# Designing a minibinder against an Acinetobacter GIY-YIG nuclease family protein

A methionine sits on a helix of the target, a GIY-YIG nuclease family protein from Acinetobacter, offering a flexible, nonpolar side chain with an arginine and a histidine close by. The binder is a helical miniprotein of 86 residues. All structures and outcomes described here come from a computational model and remain unverified by experiment.

Target sequence: MAFYTVTYDLNKKKDYAKFQEGIVKVSSNRYVKCTLSQYVIQSSLTATQIRMALHGFADNDDSILVLKLDIREWSYVNLPETVPNWLQKATNVGN

Starting binder sequence: MKKKDKKKARKVGRKIIKEMKKAVKETKNPEQIFGKFMQFFSPEDALEAMEIFFFMLDLYMKKTKSEEEALKKLVEFLIKLLEEEQ

Predicted structure:
């Protein structure tokens, strides 16, 4: 299992609900939505595999970037409290 | 398993086969074919199904010249397996 950020830009249909279905599936529901265009997820898949799977939940010309994360150090401002709560719980970090 | 649940499962399976056959014929983007197939799995099953699919894709990649061809062949193989369970 590894942590990733998924950043995306949906161009035409902008079916964000469908894209979230993809997020749920690649992560087995281990995710948090950070912004309108960003999730952090946990997955056993590689970054390439996640991107390939999510593309099927998006239009052919939509943009998707997947980066592997080290989430032991993080900082935020003006995000929902679900974000830091999820990050703390997912990493089991006592700091 | 109840008789109603078996009948519902078979209807879903036939829908998946139909959609996969359509996607193979319309092969505009092989990654789109895979993603659309994954839309039929429940959230609970999807990750394991993806892991199996990608393992098999790697095997096909070793035998073919391109990822597009490997994806197409793998989807065709999966359609055959699903049809044999009909």
């Amino acid at each position: 299992m590894a942590f990733y950020t998924v950043t995306y830009d949906l161009n035409k249909k902008k079916d964000y609900a469908k894209f979230q279905e993809g997020i749920v599936k690649v992560s087995s529901n281990r995710y948090v939505k950070c912004t309108l265009s960003q999730y952090v997820i946990q997955s056993s898949l590689t970054a390439t595999q996640i991107r390939m799977a999510l593309h099927g939940f998006a239009d052919n010309d939509d943009s998707i970037l997947v980066l592997k994360l080290d989430i032991r150090e993080w900082s935020y401002v003006n995000l929902p409290e679900t974000v830091p709560n999820w990050l703390q719980k997912a990493t089991n970090v006592g700091n | 398993m109840k008789k109603k649940d078996k009948k519902k499962a078979r209807k879903v399976g036939r829908k998946i086969i139909k959609e996969m056959k359509k996607a193979v014929k319309e092969t505009k983007n092989p990654e789109q074919i895979f993603g659309k197939f994954m839309q039929f799995f429940s959230p609970e099953d999807a990750l394991e199904a993806m892991e199996i699919f990608f393992f098999m894709l790697d095997l096909y990649m070793k035998k073919t010249k391109s990822e597009e061809e490997a994806l197409k062949k793998l989807v065709e193989f999966l359609i055959k397996l699903l049809e044999e369970e009909q």

In the starting model, binder helices 2, 3 and 4 surround that methionine, target Met52, while the end of helix 2 and the following loop present backbone groups to target Lys25. Each candidate is built on, and compared with, the running best.

## Binder helices 2, 3 and 4

The first candidate changes Leu71 to Met in binder helix 4, and it ranks about the same as the start. Leucine rests against target Met52, whereas methionine finds no lasting partner. That contact seems to matter little in this setting, and the replacement is not kept.

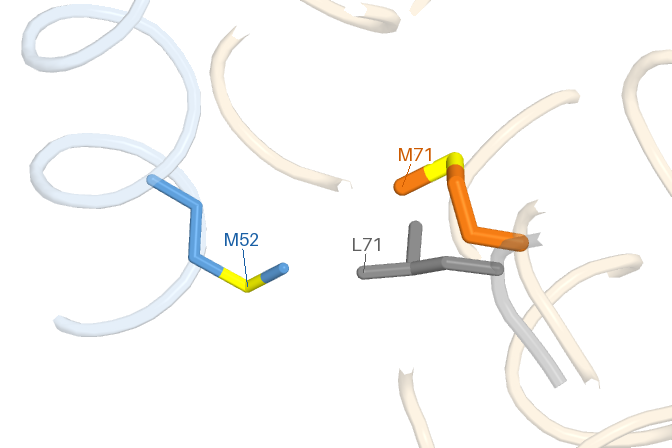
Leu71 to Met beside target Met52, with the old side chain in gray, the new one in orange and the target in blue. The close-ups each come from a single predicted structure, whose polar contacts are dashed; a bond that most other predictions lack is treated as absent in the text.

Changing Glu31 to Asn, Glu51 to Asp and Glu67 to Tyr brings a predicted loss. Binder Glu31 originally forms a salt bridge with target Arg51, hydrogen-bonds to His55 and leans on Met52. Binder Glu51 hydrogen-bonds to target Ser44, and Glu67 only grazes Met52. The model cannot place the variant reliably. Shorter side chains at 31 and 51 may fall short of their partners, but the effects cannot be separated, and the start remains the running best.

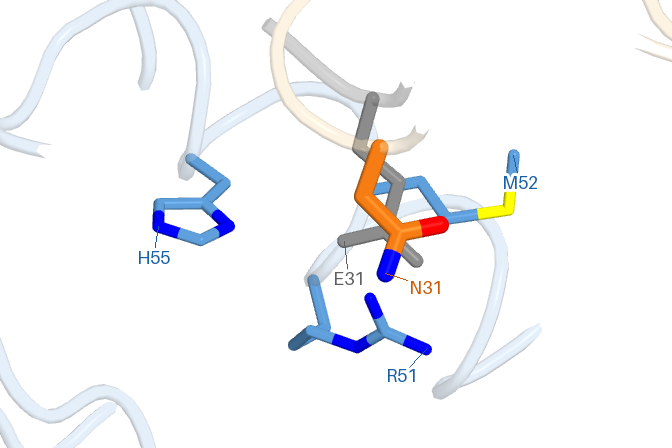
Glu31 to Asn, with target Arg51, Met52 and His55.

With Gln39 to Arg, Phe40 to Tyr and Phe54 to Leu, predicted affinity falls sharply. In helix 2, Gln39 had bonded to target Lys25 and the Gly56 backbone while lying against Phe57, and Phe40 had brushed Lys25. In helix 3, Phe54 had covered target Gln49 and Met52. No dependable pose emerges, so a positive charge near Lys25 and a smaller side chain at 54 are only possible causes. All three replacements are dropped.

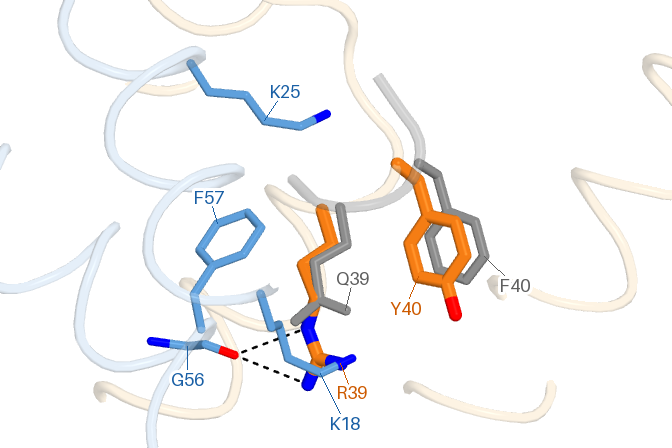
Gln39 to Arg and Phe40 to Tyr, with target Lys18, Lys25, Gly56 and Phe57.

The candidate carrying Gln32 to Ser, Pro43 to Trp and Leu47 to His ranks far worse. Gln32 had reached the backbone of target His55 and Ala58, while in helix 3 Pro43 had met target Val24 and Leu47 had met Ser28 and Leu45. The variant's placement is uncertain. Added bulk at 43, added polarity at 47 or lost reach at 32 could each be responsible, and none is kept.

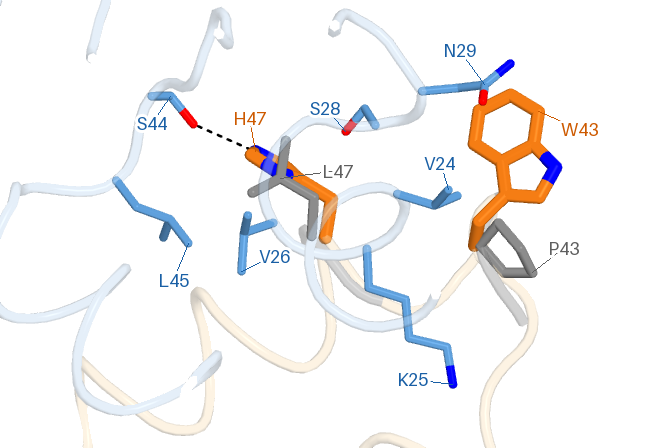
Leu47 to His and Pro43 to Trp, with target Val24, Lys25, Val26, Ser28, Asn29, Ser44 and Leu45.

## The surface from target Arg51 to Asp59

When Glu31 goes to Tyr, Gln32 to Lys and Ser42 to Ala, the modelled interface improves. Tyr31 gives up glutamate's polar bonds and lies against target Met52 and His55. Lys32 retains the hydrogen bond to the Ala58 backbone and adds a salt bridge with target Asp59. Loop position 42 has no persistent contact either way. Elsewhere, binder Glu67 takes over the pairing with target Arg51, Leu71 leaves Met52, and binder Asn29 no longer nestles against target Asn60. The gain belongs to the set, which becomes the running best.

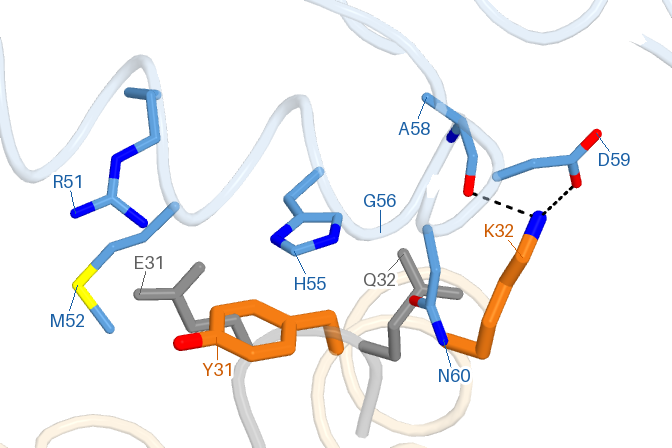
Glu31 to Tyr and Gln32 to Lys, with target Arg51, Met52, His55, Gly56, Ala58, Asp59 and Asn60.

Changing Lys32 to Gly gives what is expected to be a weaker binder. The bonds to target Ala58 and Asp59 disappear, leaving only a faint touch on Gly56. The long, positive side chain appears useful here, although glycine may also loosen the helix. Lys32 stays.

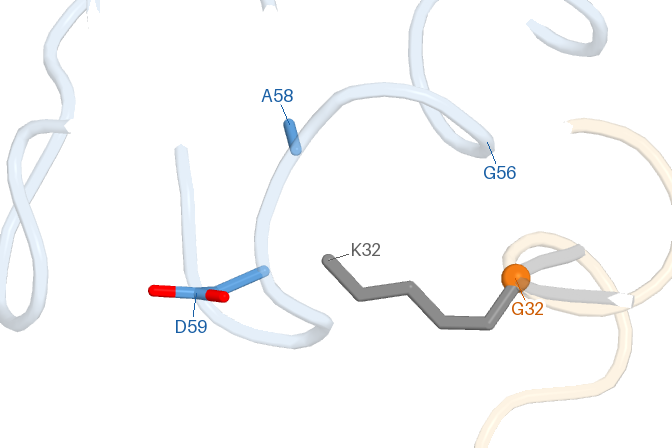
Lys32 to Gly, with target Gly56, Ala58 and Asp59.

Returning Tyr31 to Glu causes a large predicted loss. Glutamate recovers its bonds to target Arg51 and His55, but the ring's cover over Met52 and His55 is gone. Binder Lys32 also loses target Asp59, Phe54 loses Ala53, and Leu57 loses Met52. This single replacement suggests that tyrosine helps seat the surrounding interface, and that a salt bridge need not outweigh good packing. Tyr31 is retained.

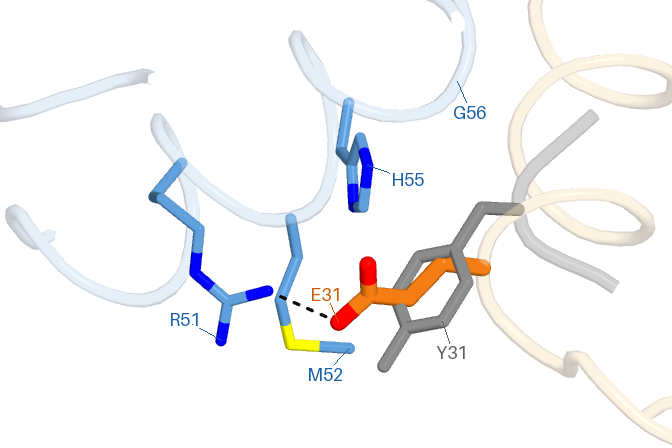
Tyr31 to Glu, with target Arg51, Met52, His55 and Gly56.

Leu71 to Met is tried again on the current design, and predicted affinity rises. Here leucine has no stable hold on the target, while the longer, more flexible methionine reaches Met52. Binder Lys32 also ends up near the similarly charged target Lys18. The same replacement made no difference earlier, so its value seems to depend on the surrounding residues. Met71 joins the running best.

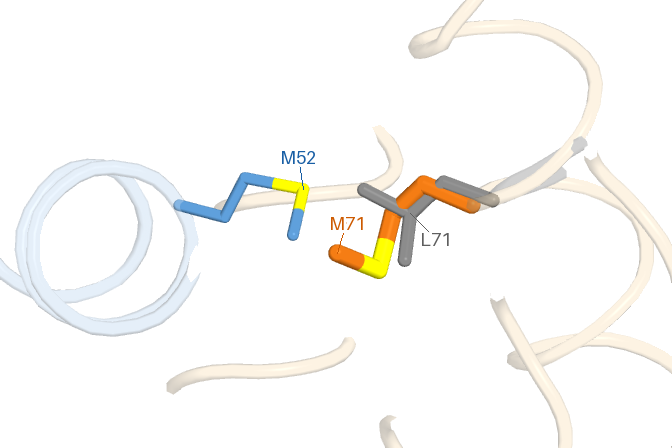
Leu71 to Met, with target Met52.

## Helix 3 and the neighboring end of helix 2

Binder Glu51 to Ala ranks worse. Glutamate's hydrogen bond to target Ser44 gives way to a marginal contact with Leu45. Alanine suits a helix, so the missing polar reach is the likelier cause, and Glu51 is kept.

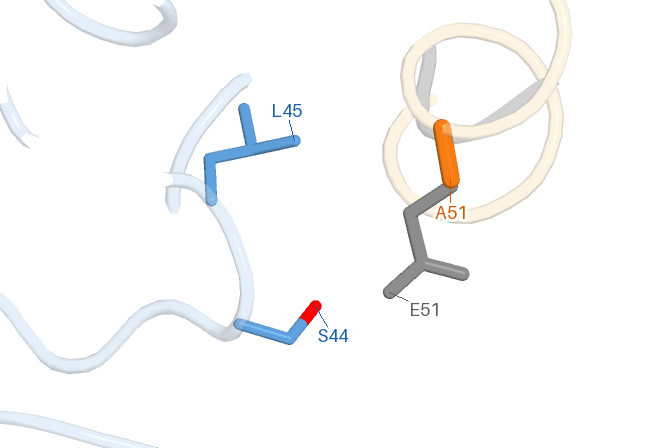
Glu51 to Ala, with target Ser44 and Leu45.

With Tyr31 to Trp, Phe41 to Leu and Glu51 to Lys, the modelled interface deteriorates greatly. Yet Trp31 still covers target Met52 and His55, the backbone of loop residue 41 still bonds to Lys25, and Lys51 still bonds to Ser44. Binder Leu47 loses target Ser28, and Lys32 gains packing against Asp59. These small shifts do not explain so large a loss. The bigger ring or the reversed charge may contribute, and the set is discarded.

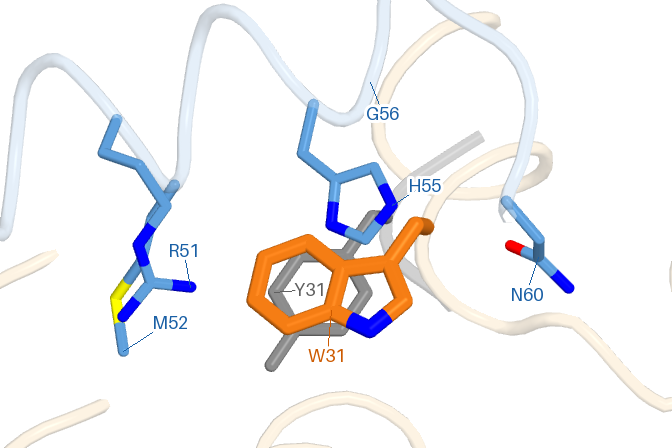
Tyr31 to Trp, with target Arg51, Met52, His55, Gly56 and Asn60.

Phe54 to Arg is expected to make a much weaker binder. Phenylalanine spans target Leu45, Gln49, Met52 and Ala53, whereas arginine keeps only Leu45. Binder Phe53, Leu57 and Met61 make new contacts, but Leu47 loses target Leu45 and Glu51 loses Ser44. A charged group probably fits poorly on this largely nonpolar patch and unsettles helix 3. Phe54 remains.

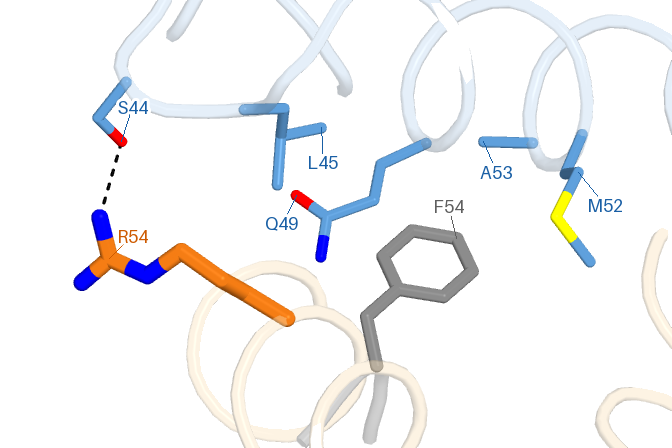
Phe54 to Arg, with target Ser44, Leu45, Gln49, Met52 and Ala53.

Combining Tyr31 to Glu, Lys32 to Gln and Glu51 to Pro produces a steep fall in predicted affinity. The replacements remove the ring on target Met52 and His55, the charge paired with Asp59 and the side chain bonded to Ser44, and the model settles on no trustworthy arrangement. Glu31 was already costly alone, and proline may distort helix 3. The running best is unchanged.

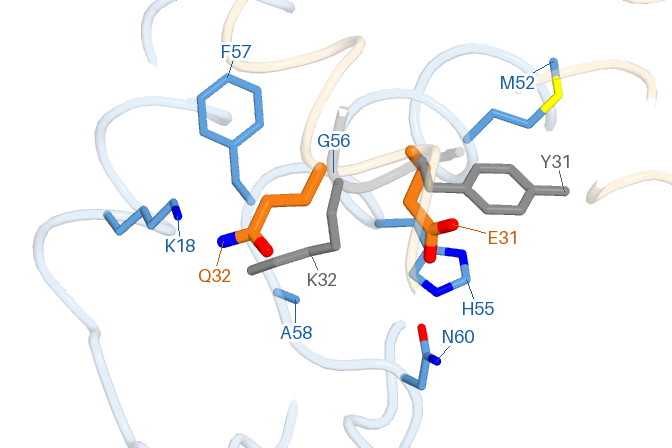
Lys32 to Gln and Tyr31 to Glu, overlaid on the earlier design's pose, with target Lys18, Met52, His55, Gly56, Phe57, Ala58 and Asn60.

## The Lys25 side and the edges of the interface

The candidate with Met38 to Glu, Gln39 to Tyr and Glu67 to Leu ranks far worse. Met38 and Gln39 had both touched target Phe57 and bonded through their backbones to Lys25, while Glu67 had paired with Arg51 and rested on Met52. The variant cannot be positioned with confidence. Charge beside Phe57, crowding at 39 and the lost salt bridge are all plausible causes, and none of the replacements goes forward.

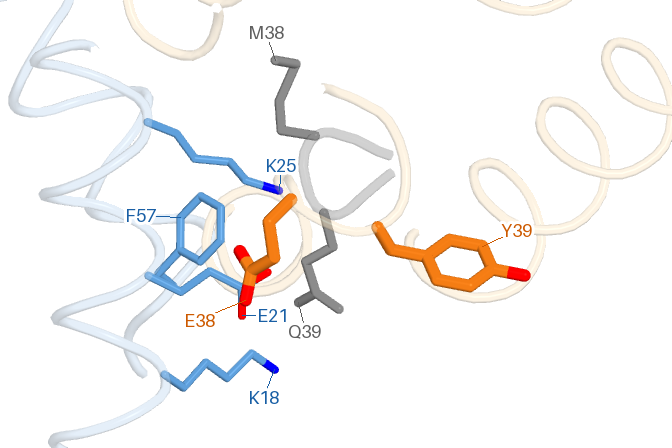
Met38 to Glu and Gln39 to Tyr, overlaid on the earlier design's pose, with target Lys18, Glu21, Lys25 and Phe57.

Gln39 to Ser yields a predicted gain. Serine keeps the backbone hydrogen bond to target Lys25 and gives up the contact with Phe57, so the contacts alone do not explain the result. A small side chain may let the end of the helix settle more easily, which would fit the poor showing of the candidates containing arginine or tyrosine here. Ser39 enters the running best.

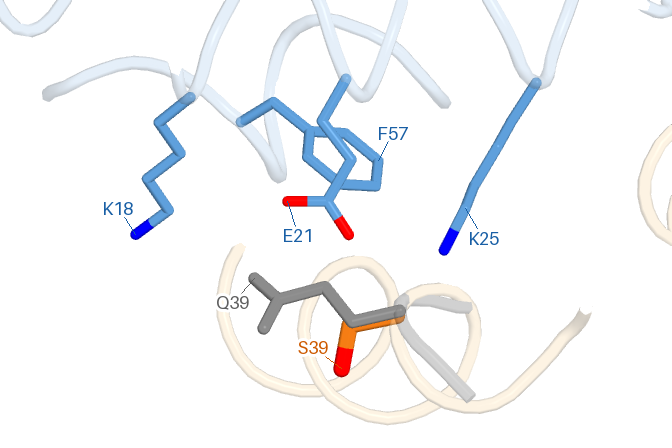
Gln39 to Ser, with target Lys18, Glu21, Lys25 and Phe57.

Predicted affinity falls when Lys32 changes to Tyr. The positive charge near target Lys18 is gone, but so are the bonds to Ala58 and Asp59, and the ring merely skims Lys18 and Gly56. As with glycine, losing lysine's polar bonds seems to be the cost, so Lys32 stays.

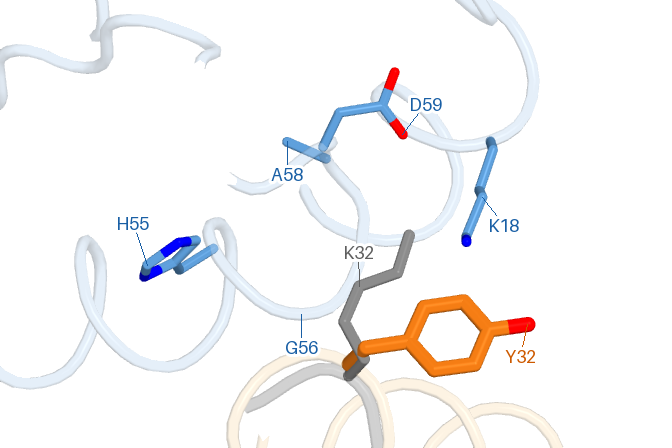
Lys32 to Tyr, with target Lys18, His55, Gly56, Ala58 and Asp59.

Lys65 to Gly leaves predicted affinity essentially unchanged. Neither residue at this binder loop position holds a contact with the target, which fits the neutral result. The replacement is not adopted.

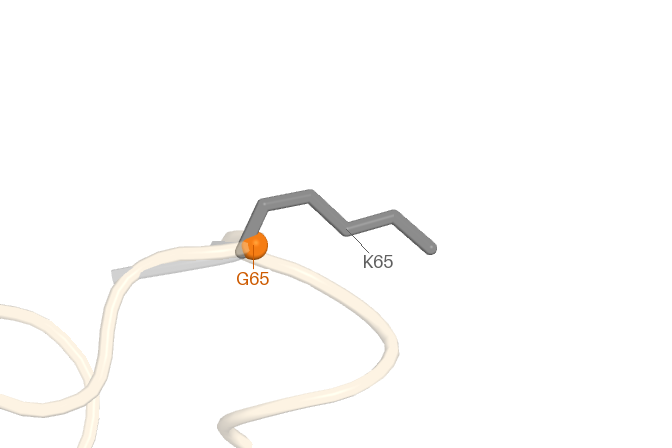
Lys65 to Gly, with no target residue near enough to be drawn.

With Phe41 to Leu, Ala46 to Ser and Met50 to Gln, the candidate ranks level with the running best. Leu41 preserves the backbone bond to target Lys25. In helix 3, Ser46 stays against Lys25 and adds hydrogen bonds to its backbone and to Ser28. Gln50 also bonds to the Lys25 backbone and keeps Leu45, but loses methionine's packing against Lys25 and Val26. Binder Phe34, Pro43 and Leu47 gain contacts with target Ala53, Ser28 and Val26, respectively. The new bonds may only repay the cost of taking polar groups out of water, and the set is not carried forward.

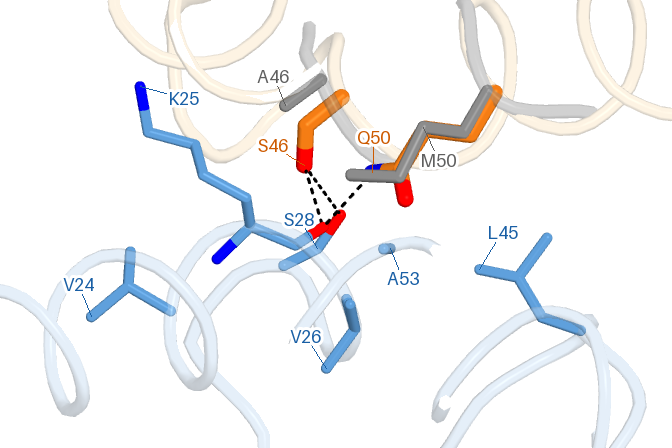
Met50 to Gln and Ala46 to Ser, with target Val24, Lys25, Val26, Ser28, Leu45 and Ala53.

## The complete interface

The best design overall carries Glu31 to Tyr, Gln32 to Lys, Gln39 to Ser, Ser42 to Ala and Leu71 to Met. It ranks far better than the start, and its interface is modelled with confidence.

Final binder sequence: MKKKDKKKARKVGRKIIKEMKKAVKETKNPYKIFGKFMSFFAPEDALEAMEIFFFMLDLYMKKTKSEEEAMKKLVEFLIKLLEEEQ

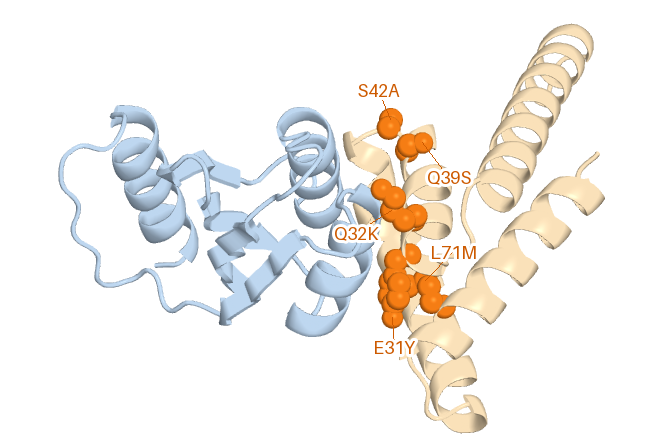
The whole final complex, with the target in pale blue, the binder in pale orange and the side chains that differ from the start as orange spheres.

The predictions favor a nonpolar surround for target Met52: tyrosine at binder position 31, phenylalanine at 54 and methionine at 71, supported by Leu57. Around it they favor polar side chains with enough reach, namely Lys32 for target Asp59 and the Ala58 backbone, and Glu51 for target Ser44. Binder Glu67 pairs with target Arg51, although its contribution is never tested alone.

Target Lys25 is held by the backbones of binder residues 38, 39 and 41, and the model prefers a small serine to glutamine at 39. Binder Met38, Pro43, Ala46, Leu47 and Met50 supply the neighboring packing, where a more polar pair at 46 and 50, tried with Leu41, brings no net gain.

The clearest things to avoid, by these predictions, are glutamate at 31, arginine at 54, glycine or tyrosine at 32 and alanine at 51. Large residues at 39 or 43 and proline at 51 are also suspect, though they appear only alongside other replacements.